Variants of a minibinder against ribosomal protein eL38

The target is the eukaryotic large ribosomal subunit protein eL38.

Target sequence: MPWKTEESKDFLLTARRKDARSIRIKKNKDNTKFKVRCSRYLYIVVITDKEKAEKLKQSLPPGMAIKEPK

Starting binder sequence: PPPVTADELIRMARRAKERVRREGPRSVREAMDAVARRLNESPNAIKLFIIYVMSVPRIMHAGAAGDEEGVERELEAYIRSLERYARSQ

Backbone model:
């Protein structure tokens, strides 16, 4: 692939792919966990600042599957 | 700690690319965990955190699959997103 075309193509592929990314948000006493799943892989992002976690939740793009257990 | 910048995250991602070439694609997890730690420690890092969250699933999926070319591609996409953000500031 050409260098310039590959860079643009990679961005377009990333932007267009709606791979089954889902985010489950769990609020614990001391932190908030953003459990991010892509395909069969699970990655957990831990955020300790409650205000930051809430702002991040509110700022996630539409179309991302977001679940918030109690 | 001081606020993280897009330039700092770009440098971390470029180091991750170099490490992937030396140690293989599974090394990317440690590099992305370091990015998450830096973002978590930083005040006022919401937009950079969003860019990370939008990028990390594909990076981690490729790394777990042992797909070096995929990791390189997804790290470059992450870097390009950070560069675009930096230019808009």
């Amino acid at each position: 692939m050409p260098w310039k075309t590959e860079e643009s193509k990679d961005f377009l592929l990333t932007a267009r792919r709606k791979d089954a990314r889902s985010i489950r948000i769990k609020k614990n006493k001391d932190n908030t966990k953003f459990k991010v799943r892509c395909s069969r892989y699970l990655y957990i992002v831990v955020i300790t600042d409650k205000e930051k976690a809430e702002k991040l939740k509110q700022s996630l793009p539409p179309g991302m599957a977001i679940k918030e257990p109690k | 700690p001081p606020p993280v910048t897009a330039d700092e995250l770009i440098r971390m991602a470029r180091r991750a690319k170099e490490r992937v070439r030396r140690e293989g694609p599974r090394s990317v997890r440690e590099a992305m965990d370091a990015v998450a730690r830096r973002l978590n420690e930083s005040p006022n890092a919401i937009k950079l955190f969003i860019i990370y969250v939008m990028s990390v699933p594909r990076i981690m999926h490729a790394g777990a699959a042992g797909d070096e070319e995929g990791v390189e591609r997804e790290l470059e996409a992450y870097i390009r997103s950070l560069e675009r953000y930096a230019r808009s500031q």

All structures and binding outcomes described here are computed, and none has been measured.

The starting binder, the first reference, has no reliable docked position, so Asn40 in its second helix has no assignable contacts. What does the swap p.Asn40Gln do?

Result: The variant is predicted to bind more weakly. It also lacks a reliable position, so contacts cannot explain the difference.

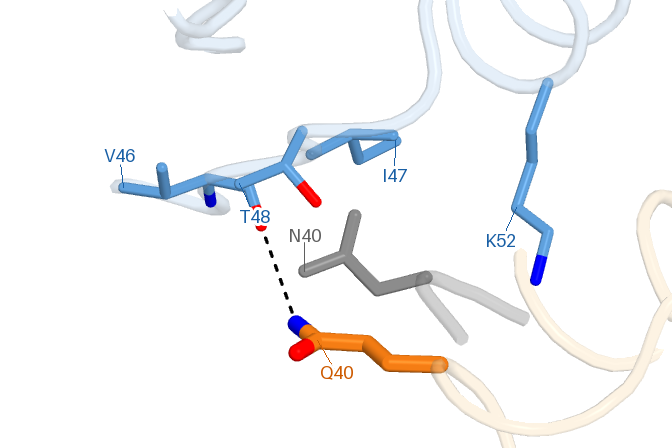
The swap p.Asn40Gln, with the old side chain gray, the new one orange, and target Val46, Ile47, Thr48 and Lys52 blue. Only one of the repeated predictions is pictured each time, with dashes for its possible hydrogen bonds; a bond that most other predictions lack is treated as absent in the text.

What follows from p.Val53Tyr and p.Arg58Met, at two third-helix positions with no established target partners?

Result: The pair is computed to be unfavorable. Adding a ring and removing a positive charge leaves the docking uncertain.

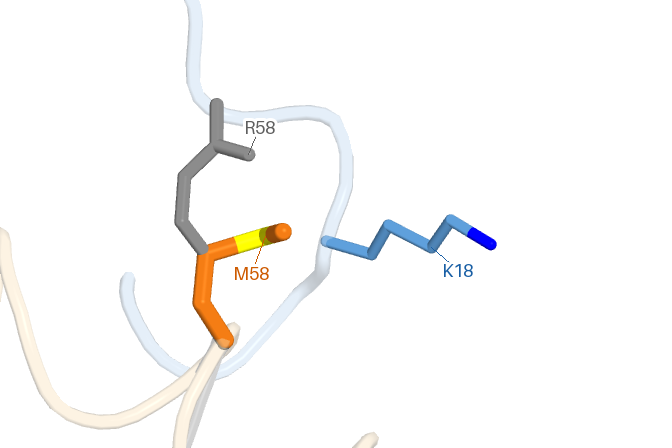
The swap p.Arg58Met with target Lys18.

Binder Met54, on the same helix, is as unplaced as Arg58. How does p.Met54Thr with p.Arg58Trp fare?

Result: Weaker binding is predicted. No dependable interface emerges, and the effects of the two swaps cannot be separated.

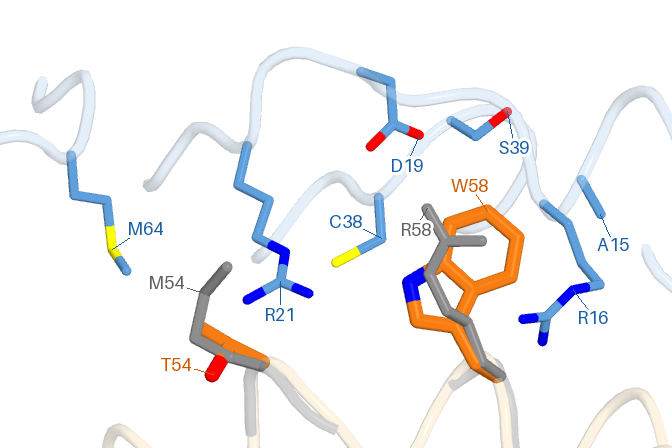
The swaps p.Met54Thr and p.Arg58Trp with target residues including Asp19, Arg21 and Met64.

What about p.Asn40Glu with p.Met60Ser, which change the second and third helices at sites without defined contacts?

Result: This variant is predicted to bind more weakly. Its placement remains unresolved, offering no structural explanation.

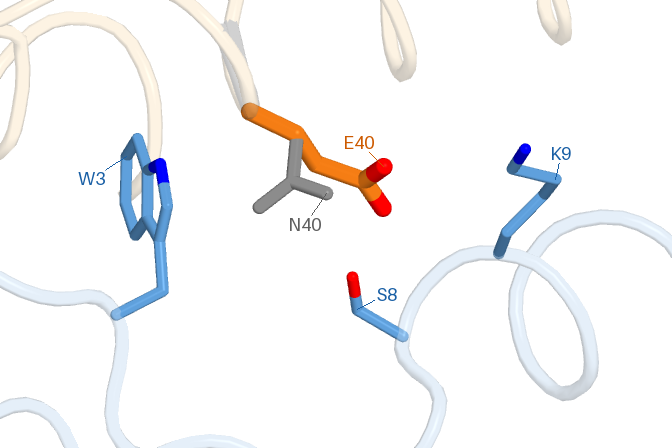
The swap p.Asn40Glu with target Trp3, Ser8 and Lys9.

Binder Pro57 lies within the third helix, again with no assignable partner. What does p.Pro57Gly do?

Result: The swap is computed to be strongly favorable, and this variant becomes the reference. The binder now docks in a defined way, with Gly57 grazing target Val36 and Cys38. Proline lacks the backbone NH needed for helical hydrogen bonding, so removing it may relieve a distortion or let the helix approach the target's strand.

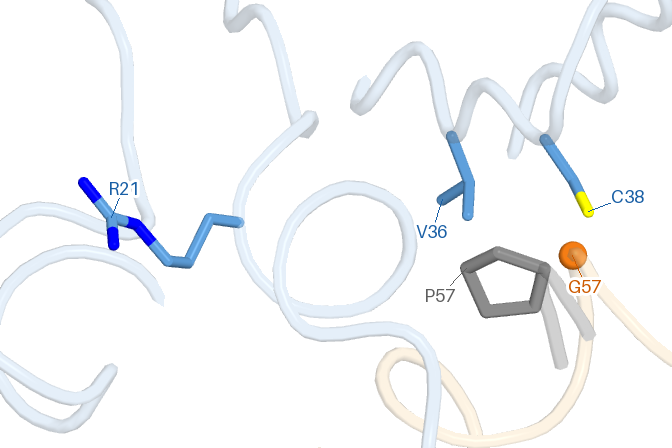
The swap p.Pro57Gly with target Arg21, Val36 and Cys38.

Farther along that helix, binder Ala64 rests against target Tyr41. How does p.Ala64Leu compare?

Result: It is predicted to bind more weakly. Leucine still meets target Tyr41, and binder Asp33 gains a backbone hydrogen bond with target Tyr43, but binder Met60 loses its Tyr41 contact. The larger side chain may displace a useful neighbor.

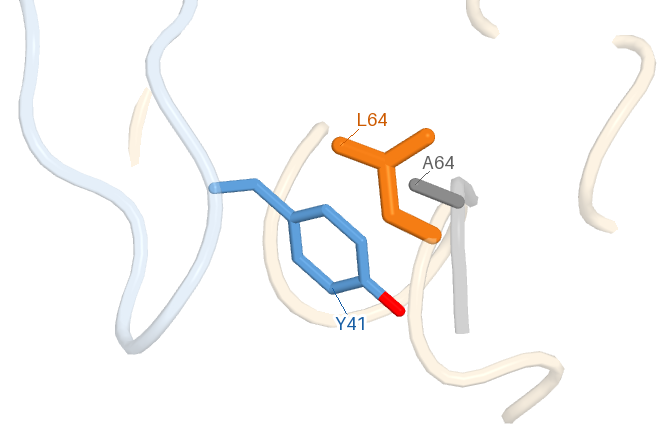
The swap p.Ala64Leu with target Tyr41.

In the third helix, binder Ile50 lies against target Leu56 and Ser59, while binder Tyr52 hydrogen-bonds to target Tyr43. What comes of p.Ile50Phe with p.Tyr52Gln?

Result: Together they are computed to be unfavorable. Phe50 contacts target Ser59 and Leu60, while Gln52 only brushes target Tyr43 and Val45. Binder Ile46 gains contact with target Lys52, and binder Asn40 loses target Ile47. Either added bulk at 50 or the missing ring at 52 could be responsible.

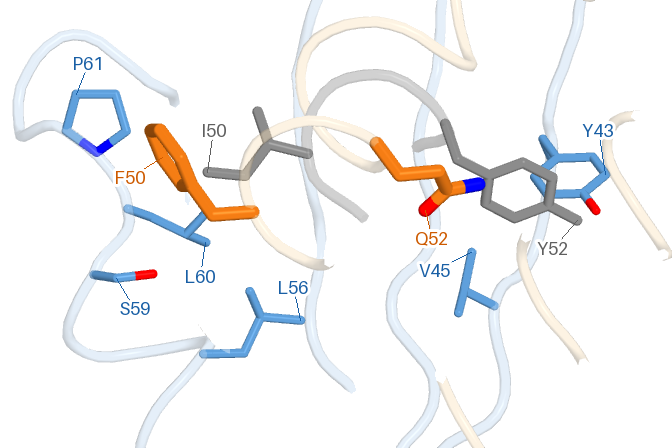
The swaps p.Ile50Phe and p.Tyr52Gln with target residues including Tyr43, Ser59 and Leu60.

Binder Arg29, in the second helix, leans on target Tyr43. What is the effect of p.Arg29Tyr?

Result: Much weaker binding is predicted, and the docking becomes uncertain. A rigid ring may not fit where arginine's flexible, charged chain does.

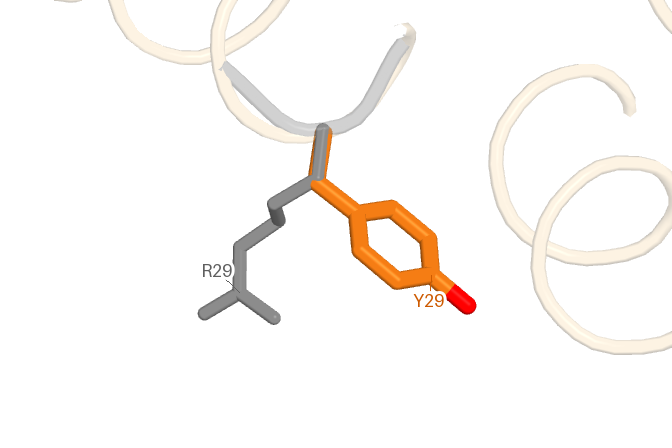
The swap p.Arg29Tyr, with no target residue near enough to draw.

Binder Asn40 now touches target Ile47, hydrogen-bonds to the backbone of target Val46, and makes a backbone hydrogen bond with target Lys52. How does p.Asn40Gln fare in this setting?

Result: It is computed to be strongly unfavorable. Glutamine keeps the same contacts, so they do not explain the penalty for its extra methylene.

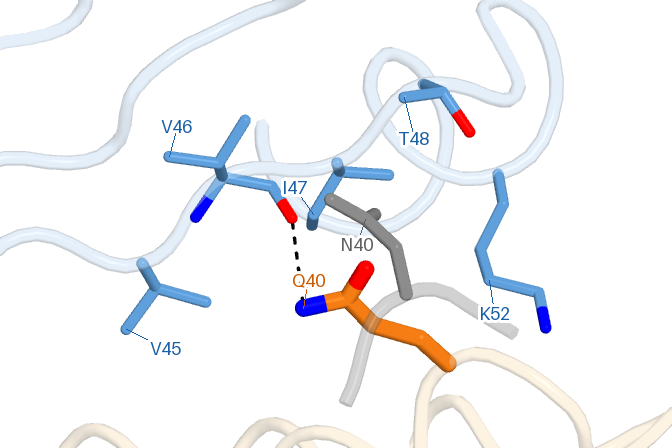
The swap p.Asn40Gln with target residues including Val46, Ile47 and Lys52.

What if p.Asn40Ala instead shortens the side chain that meets target Val46 and Ile47?

Result: The variant is predicted to bind far more weakly and has no dependable placement. Alanine cannot make side-chain hydrogen bonds, suggesting that the amide helps anchor the binder to the target's strand.

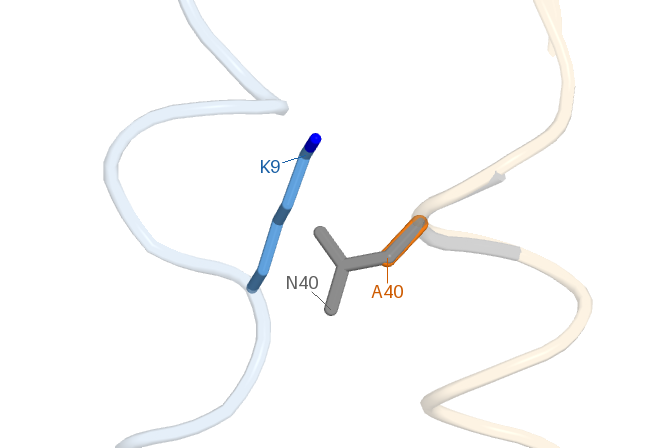
The swap p.Asn40Ala with target Lys9.

Binder Arg29 contacts target Tyr43, and binder Gly57 skims target Val36 and Cys38. What do p.Arg29Ile and p.Gly57Tyr do together?

Result: The combination is computed to be highly unfavorable, leaving no trustworthy docking. Tyrosine may crowd the close approach at 57, although losing the arginine could also matter.

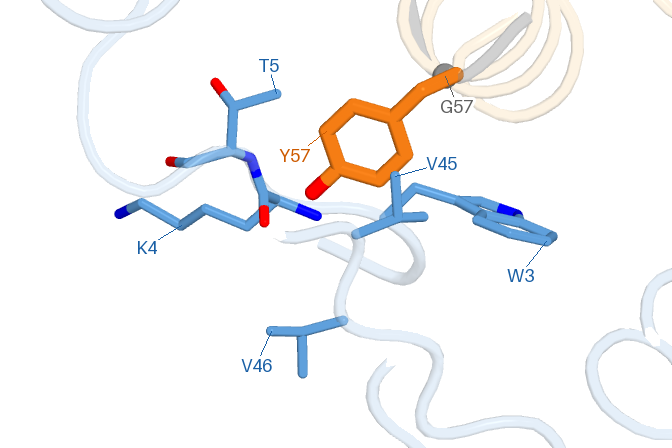
The swap p.Gly57Tyr with target residues including Trp3, Val45 and Val46.

How does p.Asn40Trp affect the binder, given the asparagine's contacts with target Val46, Ile47 and Lys52?

Result: Predicted binding is far weaker, and the interface is no longer defined. With glutamine, alanine and tryptophan all disfavored, this site seems to need both asparagine's length and its polarity.

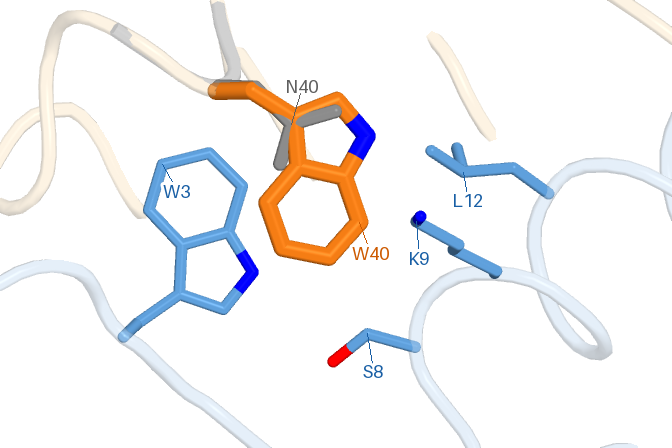
The swap p.Asn40Trp with target Trp3, Ser8, Lys9 and Leu12.

On the third helix, binder Phe49 nestles among target Val45, Ile47, Lys52 and Leu56, and binder Val56 meets target Val36 and Tyr43. What follows from p.Phe49Met with p.Val56Ala?

Result: This pair is predicted to bind much more weakly, with no reliable orientation. Trimming two hydrophobic contacts at once may loosen the helix's hold, but neither swap is tested alone.

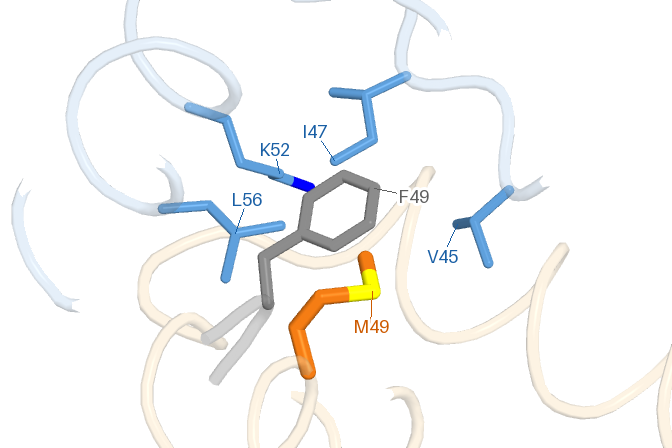
The swap p.Phe49Met with target Val45, Ile47, Lys52 and Leu56.

What does p.Phe49Leu do on its own in that patch of target Val45, Ile47, Lys52 and Leu56?

Result: The variant is predicted to bind more tightly and becomes the reference, retaining Gly57. Leu49 keeps those partners except Val45. Binder Asn40 trades its bond to target Val46 for hydrogen bonds to the backbone and side chain of target Thr48, and binder Ile46 reaches target Leu56. A compact, branched hydrophobic residue may let its neighbors seat better.

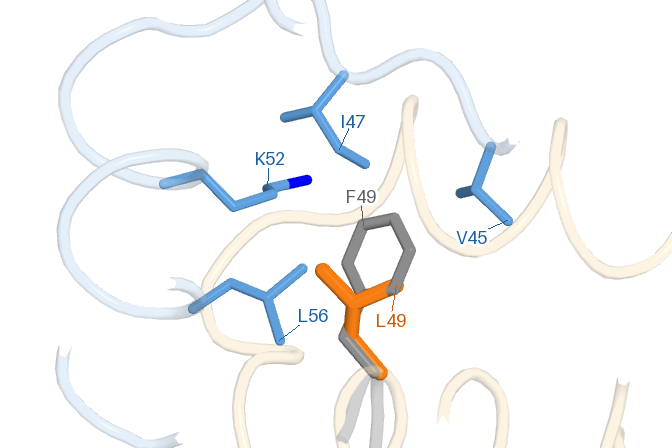
The swap p.Phe49Leu with target Val45, Ile47, Lys52 and Leu56.

Binder Ile50 now rests on target Ser59, and binder Tyr52 still hydrogen-bonds to target Tyr43. How does p.Ile50Ala with p.Tyr52Phe compare?

Result: The pair is computed to be favorable, and both swaps join the reference. Ala50 lightly touches target Leu56, Ser59 and Leu60, while Phe52 lies against target Tyr43. Binder Arg29 gains a hydrogen bond to target Tyr41, binder Met32 gains a backbone hydrogen bond with target Tyr43, and binder Ile46 shifts from target Leu56 to Lys52. Removing the hydroxyl may free Tyr43 for another partner, and less bulk at 50 may ease the fit; the credit cannot be divided.

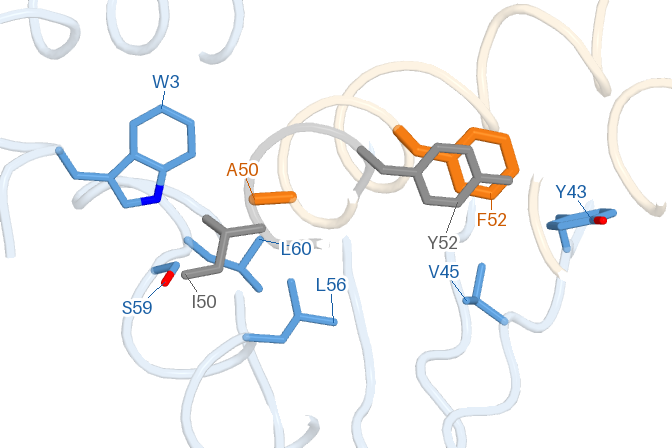
The swaps p.Ile50Ala and p.Tyr52Phe with target residues including Tyr43, Leu56, Ser59 and Leu60.

Binder Met32, in the second helix, engages target Tyr43 through that backbone bond. What does p.Met32Ala change?

Result: Predicted binding is about the same, and the reference keeps methionine. Ala32 preserves the bond and also rests against target Tyr43, suggesting that the long side chain contributes little here.

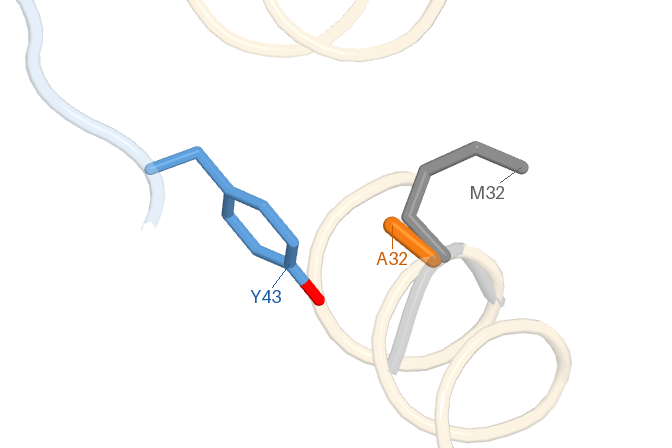
The swap p.Met32Ala with target Tyr43.

Binder Val56 sits against target Val36 and Tyr43, beside binder Gly57 and its slight contact with target Val36 and Cys38. What happens with p.Val56Trp and p.Gly57Tyr?

Result: They are computed to be very unfavorable, and the binder's position becomes doubtful. There is probably too little room for both rings against the target's strands.

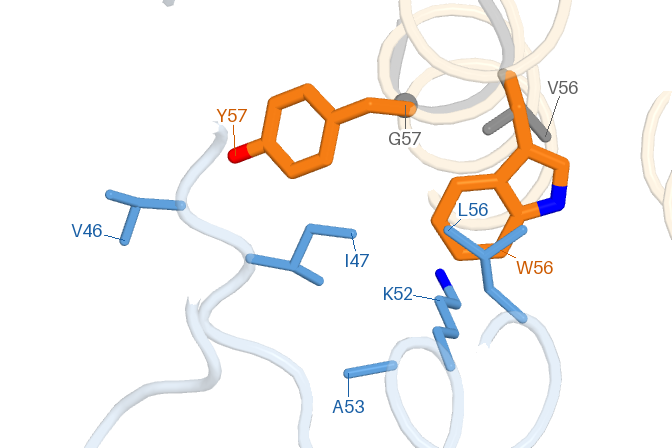
The swaps p.Val56Trp and p.Gly57Tyr with target residues including Ile47, Lys52 and Leu56.

Binder Leu39, in the second helix, makes a backbone hydrogen bond with target Lys52, whereas binder Lys47, in the third, has no consistent partner. What about p.Leu39Trp with p.Lys47Tyr?

Result: The variant is predicted to bind far more weakly. Trp39 keeps its bond, and Tyr47 meets target Phe11, Leu12 and Ser59. Binder Ile51 and Met54 reach target Phe11 and Leu12, respectively, and binder Asn40 regains its bond to target Val46. However, binder Arg29, Asp33 and Asn40 lose hydrogen bonds with target Tyr41, Tyr43 and Lys52, respectively. The added packing may draw the binder away from more valuable interactions.

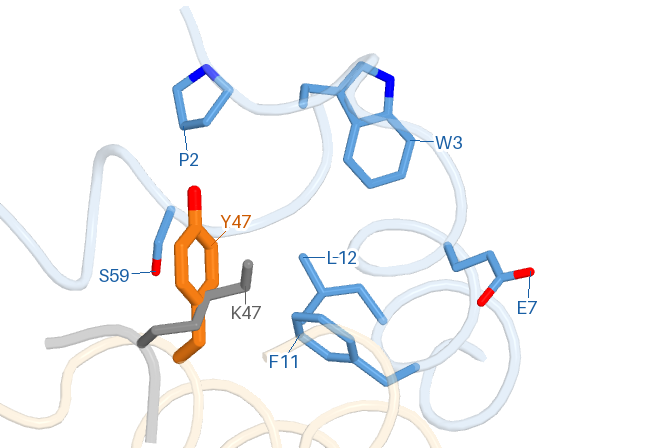
The swap p.Lys47Tyr with target residues including Phe11, Leu12 and Ser59.

In the third helix, binder Ile46 touches target Lys52 and Lys55, and binder Leu49 touches target Ile47 and Leu56. How do p.Ile46Val and p.Leu49Pro fare?

Result: The pair is computed to be strongly unfavorable, with no credible docked arrangement. Proline probably disturbs the helix while removing leucine's packing, though the shorter valine may contribute.

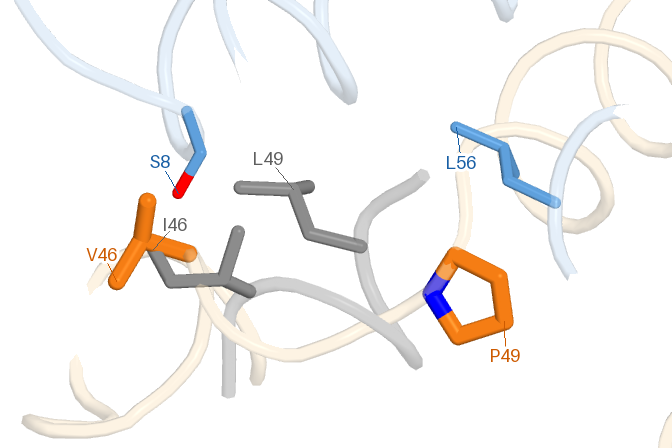
The swaps p.Ile46Val and p.Leu49Pro with target Ser8 and Leu56.

The best design overall carries p.Phe49Leu, p.Ile50Ala, p.Tyr52Phe and p.Pro57Gly. It has a confidently modelled interface and is predicted to bind far more tightly than the start.

Final binder sequence: PPPVTADELIRMARRAKERVRREGPRSVREAMDAVARRLNESPNAIKLLAIFVMSVGRIMHAGAAGDEEGVERELEAYIRSLERYARSQ

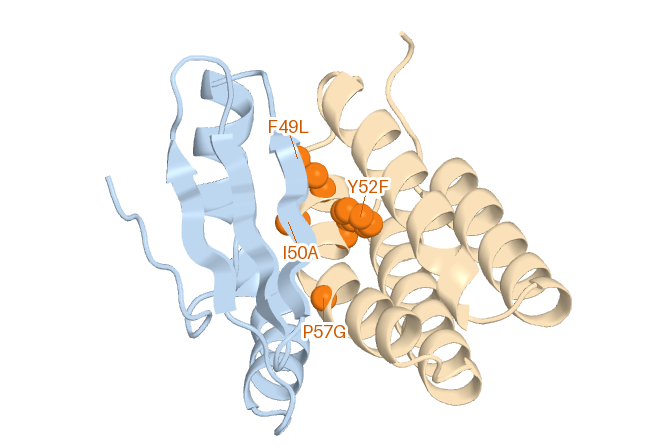
The final complex, with the target pale blue, the binder pale orange, and side chains that differ from the start as orange spheres.

Against this target, the predictions favor a largely hydrophobic third helix. Binder Leu49 covers target Ile47 and Leu56, binder Val53 meets target Ile23 and Val45, and binder Met54 meets target Pro61 and Met64. Binder Phe52, Val56, Met60, His61 and Ala64 gather around target Tyr41 and Tyr43. The preferred choices are leucine at 49, alanine at 50 paired with phenylalanine at 52, alanine over leucine at 64, and above all glycine over proline at 57.

From the second helix, the predictions favor hydrogen bonds: binder Arg29 to target Tyr41, binder Asp33 and the Met32 backbone to target Tyr43, and binder Asn40 to target Thr48 and Lys52. They disfavor every tested replacement of Asn40 or Arg29, variants with proline inside the third helix or large rings at 56 and 57, and extra packing that comes at the expense of those hydrogen bonds.